# Minibinder variants against a bacterial thioredoxin domain-containing protein

The starting design was a 72-residue minibinder that lay against a bacterial thioredoxin domain-containing protein through its first strand and its helix. All structures and binding outcomes here were computed, and none was measured experimentally.

Target sequence: MNEPSPTLAAPPVRGTFDLIDHNGHEVNGRTYRGKYVIIFFGFTHCKAICPRALSRLSVVLHRLGPRAERIQPLYVTVDPRRDTPAVMKEFLASSYPRFTGLTGSTQQIEWAKRSFRVFSTEVSDQGEPDGYRMPHSAFTYVLGPNGCYLTHFTDAVEEDELTTALLSIVE

Starting binder: QELRERQRFMWENKNGDEKKVEFLVYENGVKAKNAFKYRKKDGKVISKEPISKELLRILREAFKKFYKSLFQ

Computed backbone of the complex, before any changes:
């Protein structure tokens, strides 16, 4: 990538993290050296938006064929109190088996969110019948094999366009 | 006024309605755009209404605090 998005105010995405995977192992950027990494931030109690994003990414990974072996897909929770390693593992196992779930302490997750510039918050909404929810970013982040942030994609990028972009990025 | 950054956020209620907001960051502040609640049925949007002003104010203030913290 020779022209990143213009960022006039904030530092670029760092893409570093220290977290716990869904098998209880400590992981960081060195864990996945040698592979591209795709990261989506969500949580297991998100009933429609996150499953839709995970399904879309799963289709794209399937379409990449052998190149998908060069990619480690990660689903990082923004709700670590509810999303324990076991909860993340069960959520992903049957429907999104390509994905490794990442969680951690509240502190570890907040560090990762700052590293990727991911905003999320718990909000009480008195005017809403459903009450409280967790707004969160709809971005998918891409790291290179050396752990460096490369780019991100929004939820607006169609499956074909995302497949084409990843084919040009992943060697 | 030059746009510094655009951020997009999504969430849903227990009824499956989805909400979106975009925050556009400028030198002098944060503007909210496309702040709507979408009711869905069978995968299709069947109605669209603004997010309440109070919720939007709360979210914008939380986002501004977060965004400032990136310059730590």
């Amino acid at each position: 990538m020779n022209e990143p998005s213009p960022t006039l105010a904030a530092p670029p995405v760092r893409g570093t993290f220290d977290l716990i995977d869904h098998n209880g192992h400590e992981v960081n950027g060195r864990t996945y050296r040698g592979k591209y990494v795709i990261i989506f931030f969500g949580f297991t109690h998100c009933k429609a938006i996150c499953p839709r994003a995970l399904s879309r990414l799963s289709v794209v990974l399937h379409r990449l064929g052998p190149r998908a072996e060069r990619i480690q897909p990660l689903y990082v929770t923004v709700d670590p109190r509810r999303d324990t390693p076991a909860v993340m593992k069960e959520f992903l196992a049957s429907s999104y088996p390509r994905f490794t779930g990442l969680t951690g302490s509240t502190q570890q997750i907040e560090w990762a969110k700052r590293s990727f510039r991911v905003f999320s918050t718990e909000v009480s909404d008195q005017g809403e019948p459903d009450g409280y929810r967790m707004p969160h970013s709809a971005f998918t982040y891409v790291l290179g094999p050396n752990g460096c942030y490369l780019t991100h994609f929004t939820d607006a990028v169609e499956e074909d366009e995302l497949t084409t972009a990843l084919l040009s990025i992943v060697e | 006024q030059e746009l510094r950054e655009r951020q997009r956020f999504m969430w849903e209620n227990k009824n499956g309605d989805e909400k979106k907001v975009e925050f556009l960051v400028y030198e002098n502040g944060v503007k909210a755009k496309n702040a709507f609640k979408y009711r869905k049925k069978d995968g299709k949007v069947i109605s669209k209404e603004p997010i309440s002003k109070e919720l939007l104010r709360i979210l914008r203030e939380a986002f501004k605090k977060f965004y400032k913290s990136l310059f730590q």

The first strand ran along the target's Pro135–Ala138 loop, with binder Met10 pairing backbone to backbone with target His136. The helix covered target Arg117–Phe119 and reached Ala9–Pro11. Each variant was made from the best design so far, the incumbent, and compared with it.

## Glu12Tyr and Asn13Gln

Our model suggested that Glu12Tyr with Asn13Gln severely hindered recognition of the target. In the binder's first strand, Glu12 had hydrogen-bonded to the backbone of target Lys47, Ala48 and Ile49, while Asn13 rested on target Asp130. The variant could not be placed reliably. A bulky phenol may be a poor substitute for a carboxylate against that backbone, although neither change was tested alone.

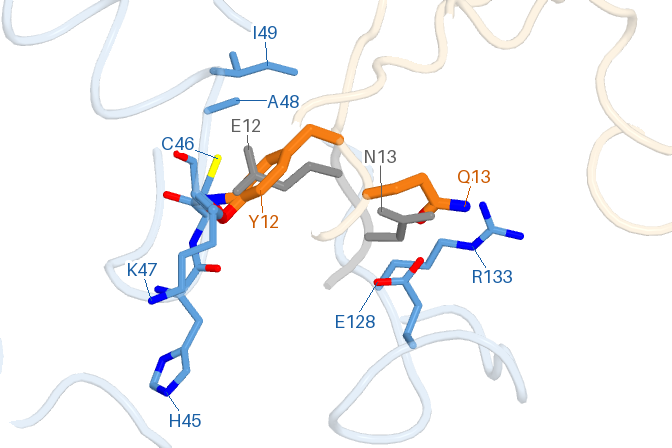
Glu12Tyr and Asn13Gln near target Cys46–Ile49, Glu128 and Arg133, with old side chains gray, new ones orange and target residues blue. Throughout, dashed lines are the polar contacts of just the one model drawn; the text goes by what most predictions agree on, which may be fewer bonds.

## Lys14Leu and Phe66Val

The Lys14Leu, Phe66Val variant was likely to bind far less avidly than the incumbent. Loop residue Lys14 had touched target Asp130, and helical Phe66 had covered target Arg117, Val118 and Phe119. No dependable binding position emerged. Valine probably covered too little of that patch, though the lost lysine could also have mattered.

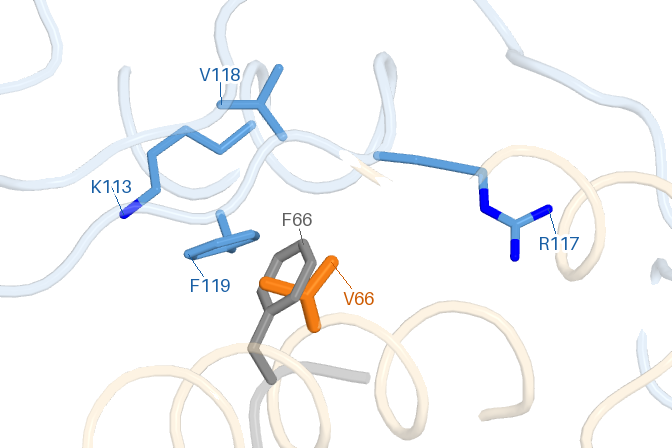
Phe66Val beside target Arg117, Val118 and Phe119.

## Asn13Asp and Lys20Val

For Asn13Asp with Lys20Val, predicted binding was essentially unchanged. Asp13 traded contact with target Asp130 for a backbone hydrogen bond to target Arg133. On the second strand, Val20 gave up the salt bridge to target Asp155, and binder Lys19 lost its bridges to target Asp125 and Glu128. These pairings were apparently dispensable or compensated for, and the starting design stayed.

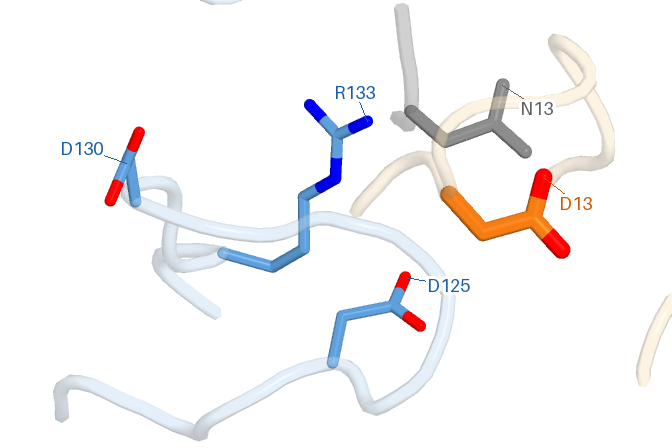
Asn13Asp among target Asp125, Asp130 and Arg133.

## Leu3Val, Lys19Ile and Phe63Met

After Leu3Val, Lys19Ile and Phe63Met, the modelled interface was plausibly less stable. Loop position 3 stayed clear of the target, and helical Met63 met target Phe119 as phenylalanine had. Ile19 could not pair with target Asp125 and Glu128. Those bridges had also vanished in the previous variant without a net cost, so the lost aromatic ring at 63 may have contributed.

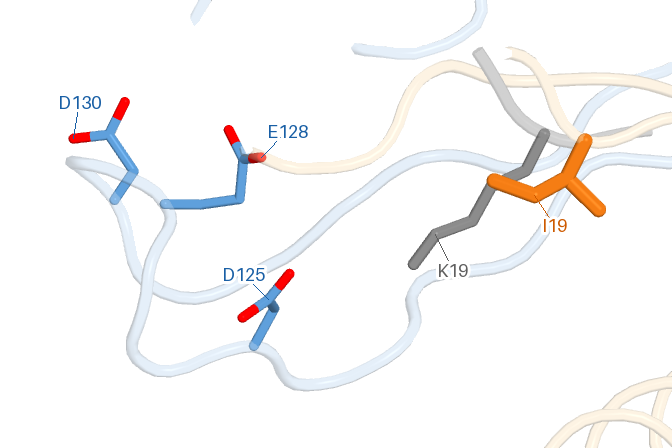
Lys19Ile near target Asp125, Glu128 and Asp130.

## Trp11Asp and Asn13Asp

Trp11Asp with Asn13Asp was predicted to bind better. In the first strand, Asp11 kept tryptophan's contact with target Pro135 and added a salt bridge to target Arg133. Asp13 only grazed target Glu128 and Arg133, while binder Lys14 shifted onto target Gly127 and Glu128. Asn13Asp had appeared earlier without a net gain, making the new charge pair the likelier cause. This variant became the incumbent.

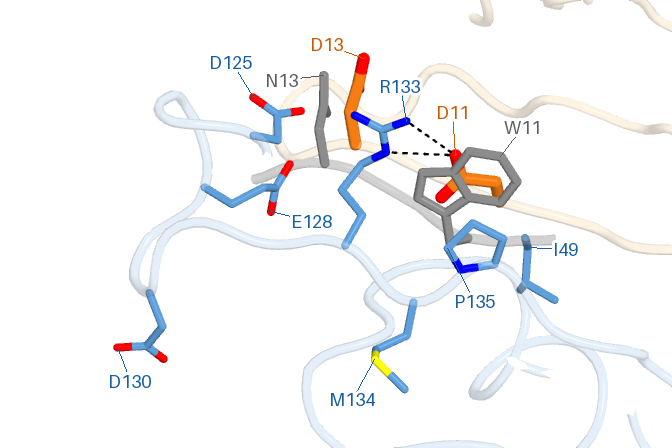
Trp11Asp and Asn13Asp near target Glu128, Asp130, Arg133 and Pro135.

## Lys40Met and Phe71Ser

Given Lys40Met and Phe71Ser, computed binding dropped sharply. Lys40, on the fourth strand, had sat near the like-charged target Arg52, and Phe71 at the helix end had rested on target Leu8, Ala9 and Ala10. The model found no convincing arrangement of the complex. Serine offers little nonpolar surface, but the loss could not be pinned on either change.

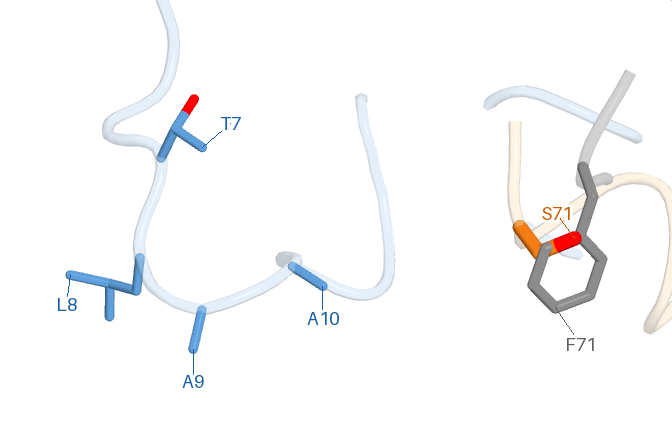
Phe71Ser beside target Thr7–Ala10.

## Phe9His and Leu59Ile

Our model suggested that Phe9His with Leu59Ile greatly impaired recognition. His9, in the first strand, retained target Phe119 and His136 and added Pro135. Helical Ile59 kept target Pro135 and added Phe119. The contacts alone did not explain the decline, though a polar imidazole may have been costly to bury there.

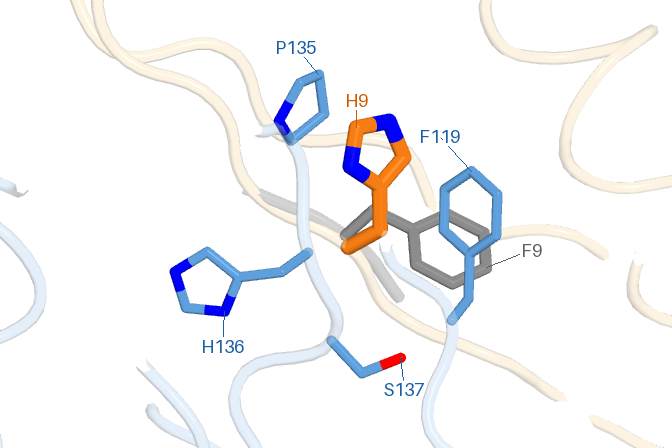
Phe9His against target Phe119 and Pro135–Ser137.

## Arg8Val and Lys20Asp

The Arg8Val, Lys20Asp variant was expected to bind much less avidly than the incumbent. First-strand Arg8 had formed a salt bridge with target Asp155, which binder Lys20 only brushed. The variant had no trustworthy placement. Removing the arginine while putting a carboxylate nearby probably turned attraction to Asp155 into repulsion.

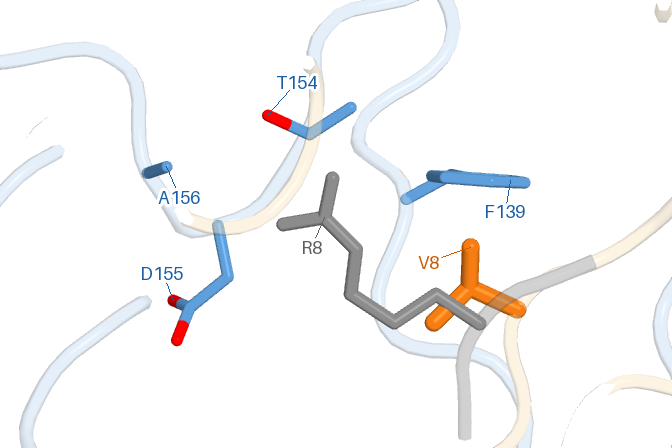
Arg8Val near target Phe139 and Thr154–Ala156.

## Glu27Asn, Ser69Gln and Leu70Gln

With Glu27Asn, Ser69Gln and Leu70Gln, predicted binding weakened. Loop residue Asn27 just reached target Thr7, and helical Gln69 skimmed target Arg114 as serine had. Gln70 replaced leucine's packing on target Arg114 and Arg117 with a hydrogen bond to Arg117, and binder Leu55 left target Val123. An exposed hydrogen bond may not have repaid the lost nonpolar contact.

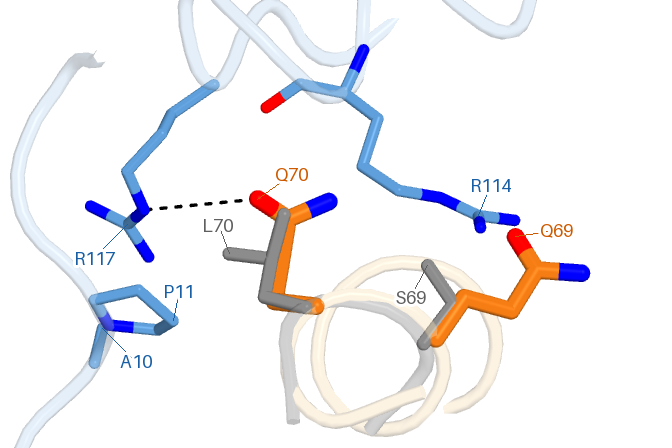
Leu70Gln and Ser69Gln near target Ala10, Pro11, Arg114 and Arg117.

## Phe9Ile and Lys65Glu

After Phe9Ile and Lys65Glu, the computed interface was plausibly more stable. Ile9 kept target Phe119 and His136 and added Pro135, while helical position 65 made no lasting contact before or after. Histidine had reached the same residues, suggesting that isoleucine's nonpolar character or its preference for strands mattered. An indirect contribution from Glu65 remained possible. Both changes were carried forward.

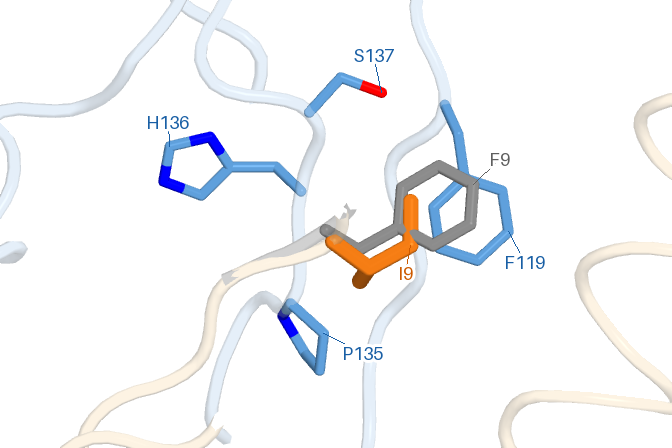
Phe9Ile against target Phe119 and Pro135–Ser137.

## Met10Leu and Phe71Ser

Met10Leu with Phe71Ser made no appreciable difference to predicted binding, and the incumbent stayed. Leu10 preserved the packing on target Ile49, Ala138 and Asp155 and the backbone pairing with His136. Ser71 let go of target Leu8–Pro11, while binder Leu70 regained target Arg114. Phe71 was thus not essential here, so the earlier failure with Ser71 may have depended on Lys40Met or on that incumbent.

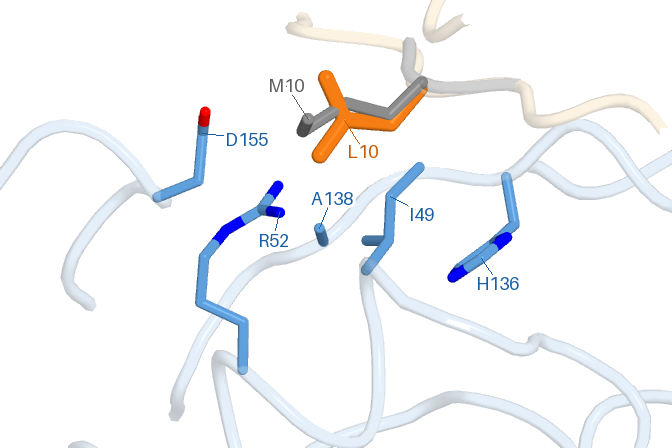
Met10Leu among target Ile49, His136, Ala138 and Asp155.

## Glu5Asp and Met10Leu

Given Glu5Asp and Met10Leu, modelled binding stayed level. Asp5, early in the first strand, kept the salt bridge to target Arg117 and also touched target Ala10. Leu10 again reproduced methionine's contacts. Both changes conserved side-chain chemistry, which probably explained the tolerance. Neither was kept.

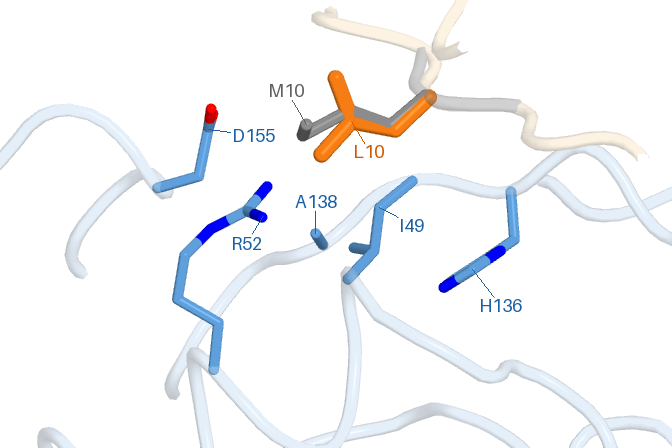
Met10Leu near target Ile49, Arg52, His136 and Ala138.

## Gln7Met, Glu12Asp and Lys68Arg

Our model suggested that Gln7Met, Glu12Asp and Lys68Arg together enhanced recognition. In the first strand, Met7 gave up glutamine's hydrogen bonds to target Arg117 and Ser137 and packed on Ser137 and Phe139. Asp12 held the target's Lys47–Ile49 backbone with a shorter side chain that no longer pressed on Lys47. Helical position 68 remained off the interface. Better nonpolar packing or a less flexible carboxylate could have helped. All three changes entered the incumbent.

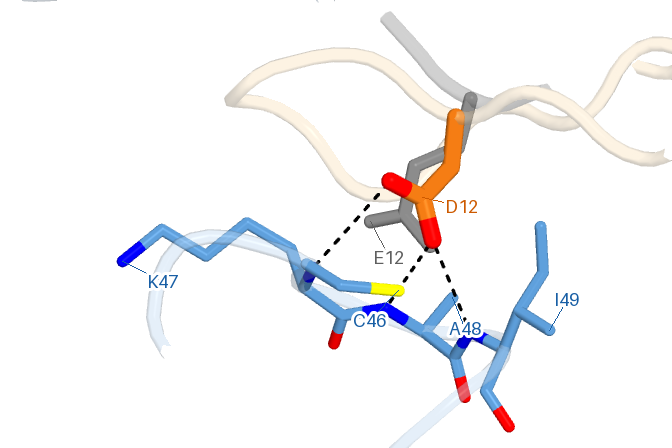
Glu12Asp against target Cys46–Ile49.

## Ile9Thr and Tyr67Arg

The Ile9Thr, Tyr67Arg variant was likely to bind far less avidly than the incumbent. Thr9 still met target Phe119, Pro135 and His136 but lost Ser137. In the helix, Arg67 exchanged tyrosine's packing on target Ala10 for a hydrogen bond to the backbone of target Leu8. As with histidine, polarity at 9 was a plausible liability, though Arg67 may have shared responsibility.

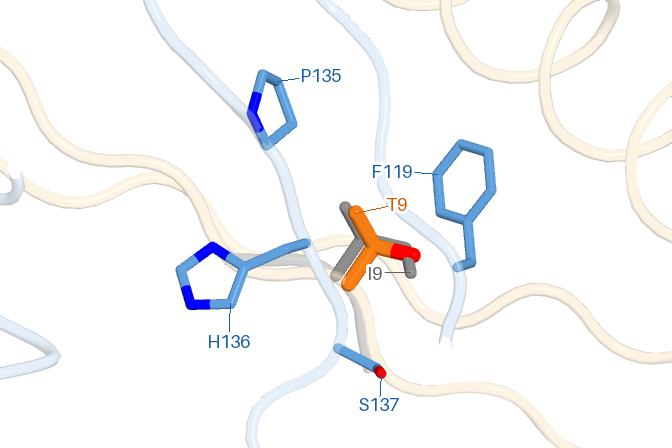
Ile9Thr against target Phe119 and Pro135–Ser137.

## Glu18Asp and Val30His

For Glu18Asp with Val30His, predicted binding weakened substantially. On the second strand, Asp18 kept the salt bridge to target Arg52 but no longer lay against Ala48 and Ile49. Binder Asp12 also lost packing on target Cys46 and Ala48. Glutamate's extra length may have supported this corner. Position 30, on the third strand, stayed away from the target, though histidine could have disturbed the binder's fold.

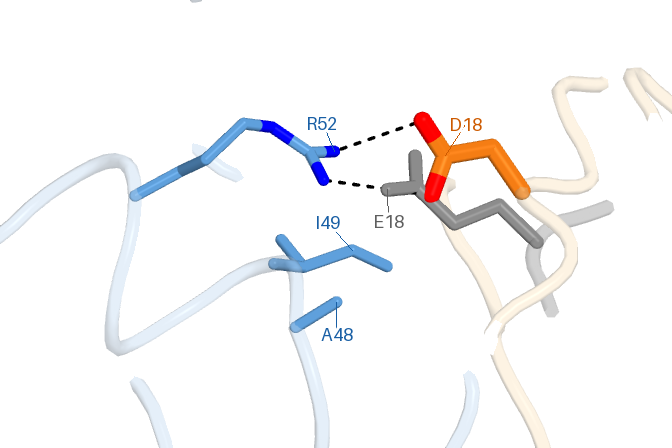
Glu18Asp beside target Ala48, Ile49 and Arg52.

## Asp11Trp and Asp12Val

After Asp11Trp and Asp12Val, the modelled interface was plausibly much less stable. Trp11 kept target Pro135 but lost the salt bridge to Arg133. Val12 touched target Lys47 and Ile49 and made a backbone hydrogen bond to Arg133, but its side chain could not accept hydrogen bonds from the Lys47–Ile49 backbone. Losing both carboxylates probably loosened this end of the strand, and binder Lys14 also lost its hydrogen bonds to target Gly127 and Glu128.

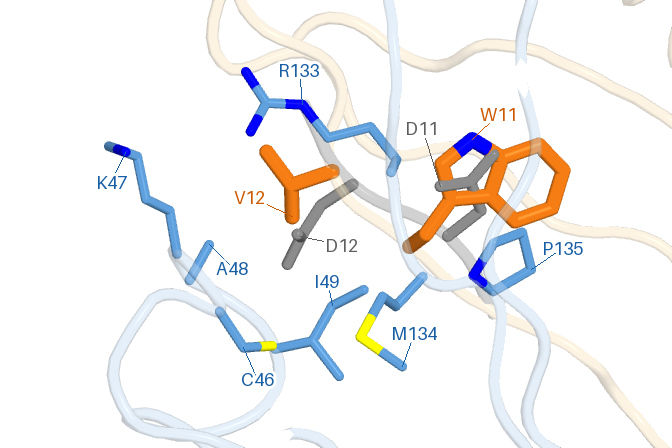
Asp11Trp and Asp12Val near target Cys46–Ile49 and Arg133–Pro135.

## The resulting design

The best design carried Gln7Met, Phe9Ile, Trp11Asp, Glu12Asp, Asn13Asp, Lys65Glu and Lys68Arg. It was predicted to bind far better than the starting design, with a confidently modelled interface.

Final binder: QELRERMRIMDDDKNGDEKKVEFLVYENGVKAKNAFKYRKKDGKVISKEPISKELLRILREAFKEFYRSLFQ

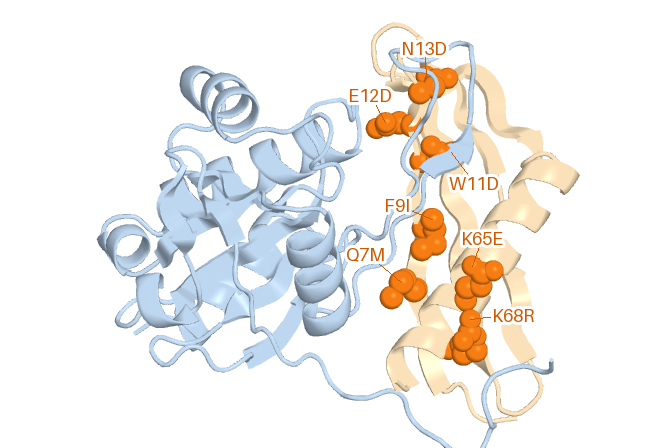
The final complex, with the target pale blue, the binder pale orange and side chains differing from the start shown as orange spheres.

## What this target wants from a binder

Because changes came in groups, these preferences are inferences. The predictions favored a first strand paired with target His136, with nonpolar side chains at binder positions 7, 9 and 10: methionine on target Phe139, isoleucine on Phe119 and Pro135, and methionine or leucine on Ile49.

Around that core, they favored an acid at binder position 5 for target Arg117, arginine at 8 for Asp155, aspartate at 11 for Arg133, a carboxylate at 12 for the Lys47–Ile49 backbone, and glutamate at 18 for Arg52 and its neighbors. In the helix, they favored keeping Phe63, Phe66, Tyr67 and Leu70 against the target's Arg117–Phe119 and Ala10 patches.

The changes to avoid, by these predictions, were polar residues at 9, loss of the carboxylate at 12, a small side chain at 66, and loss of Arg8 combined with added negative charge near target Asp155.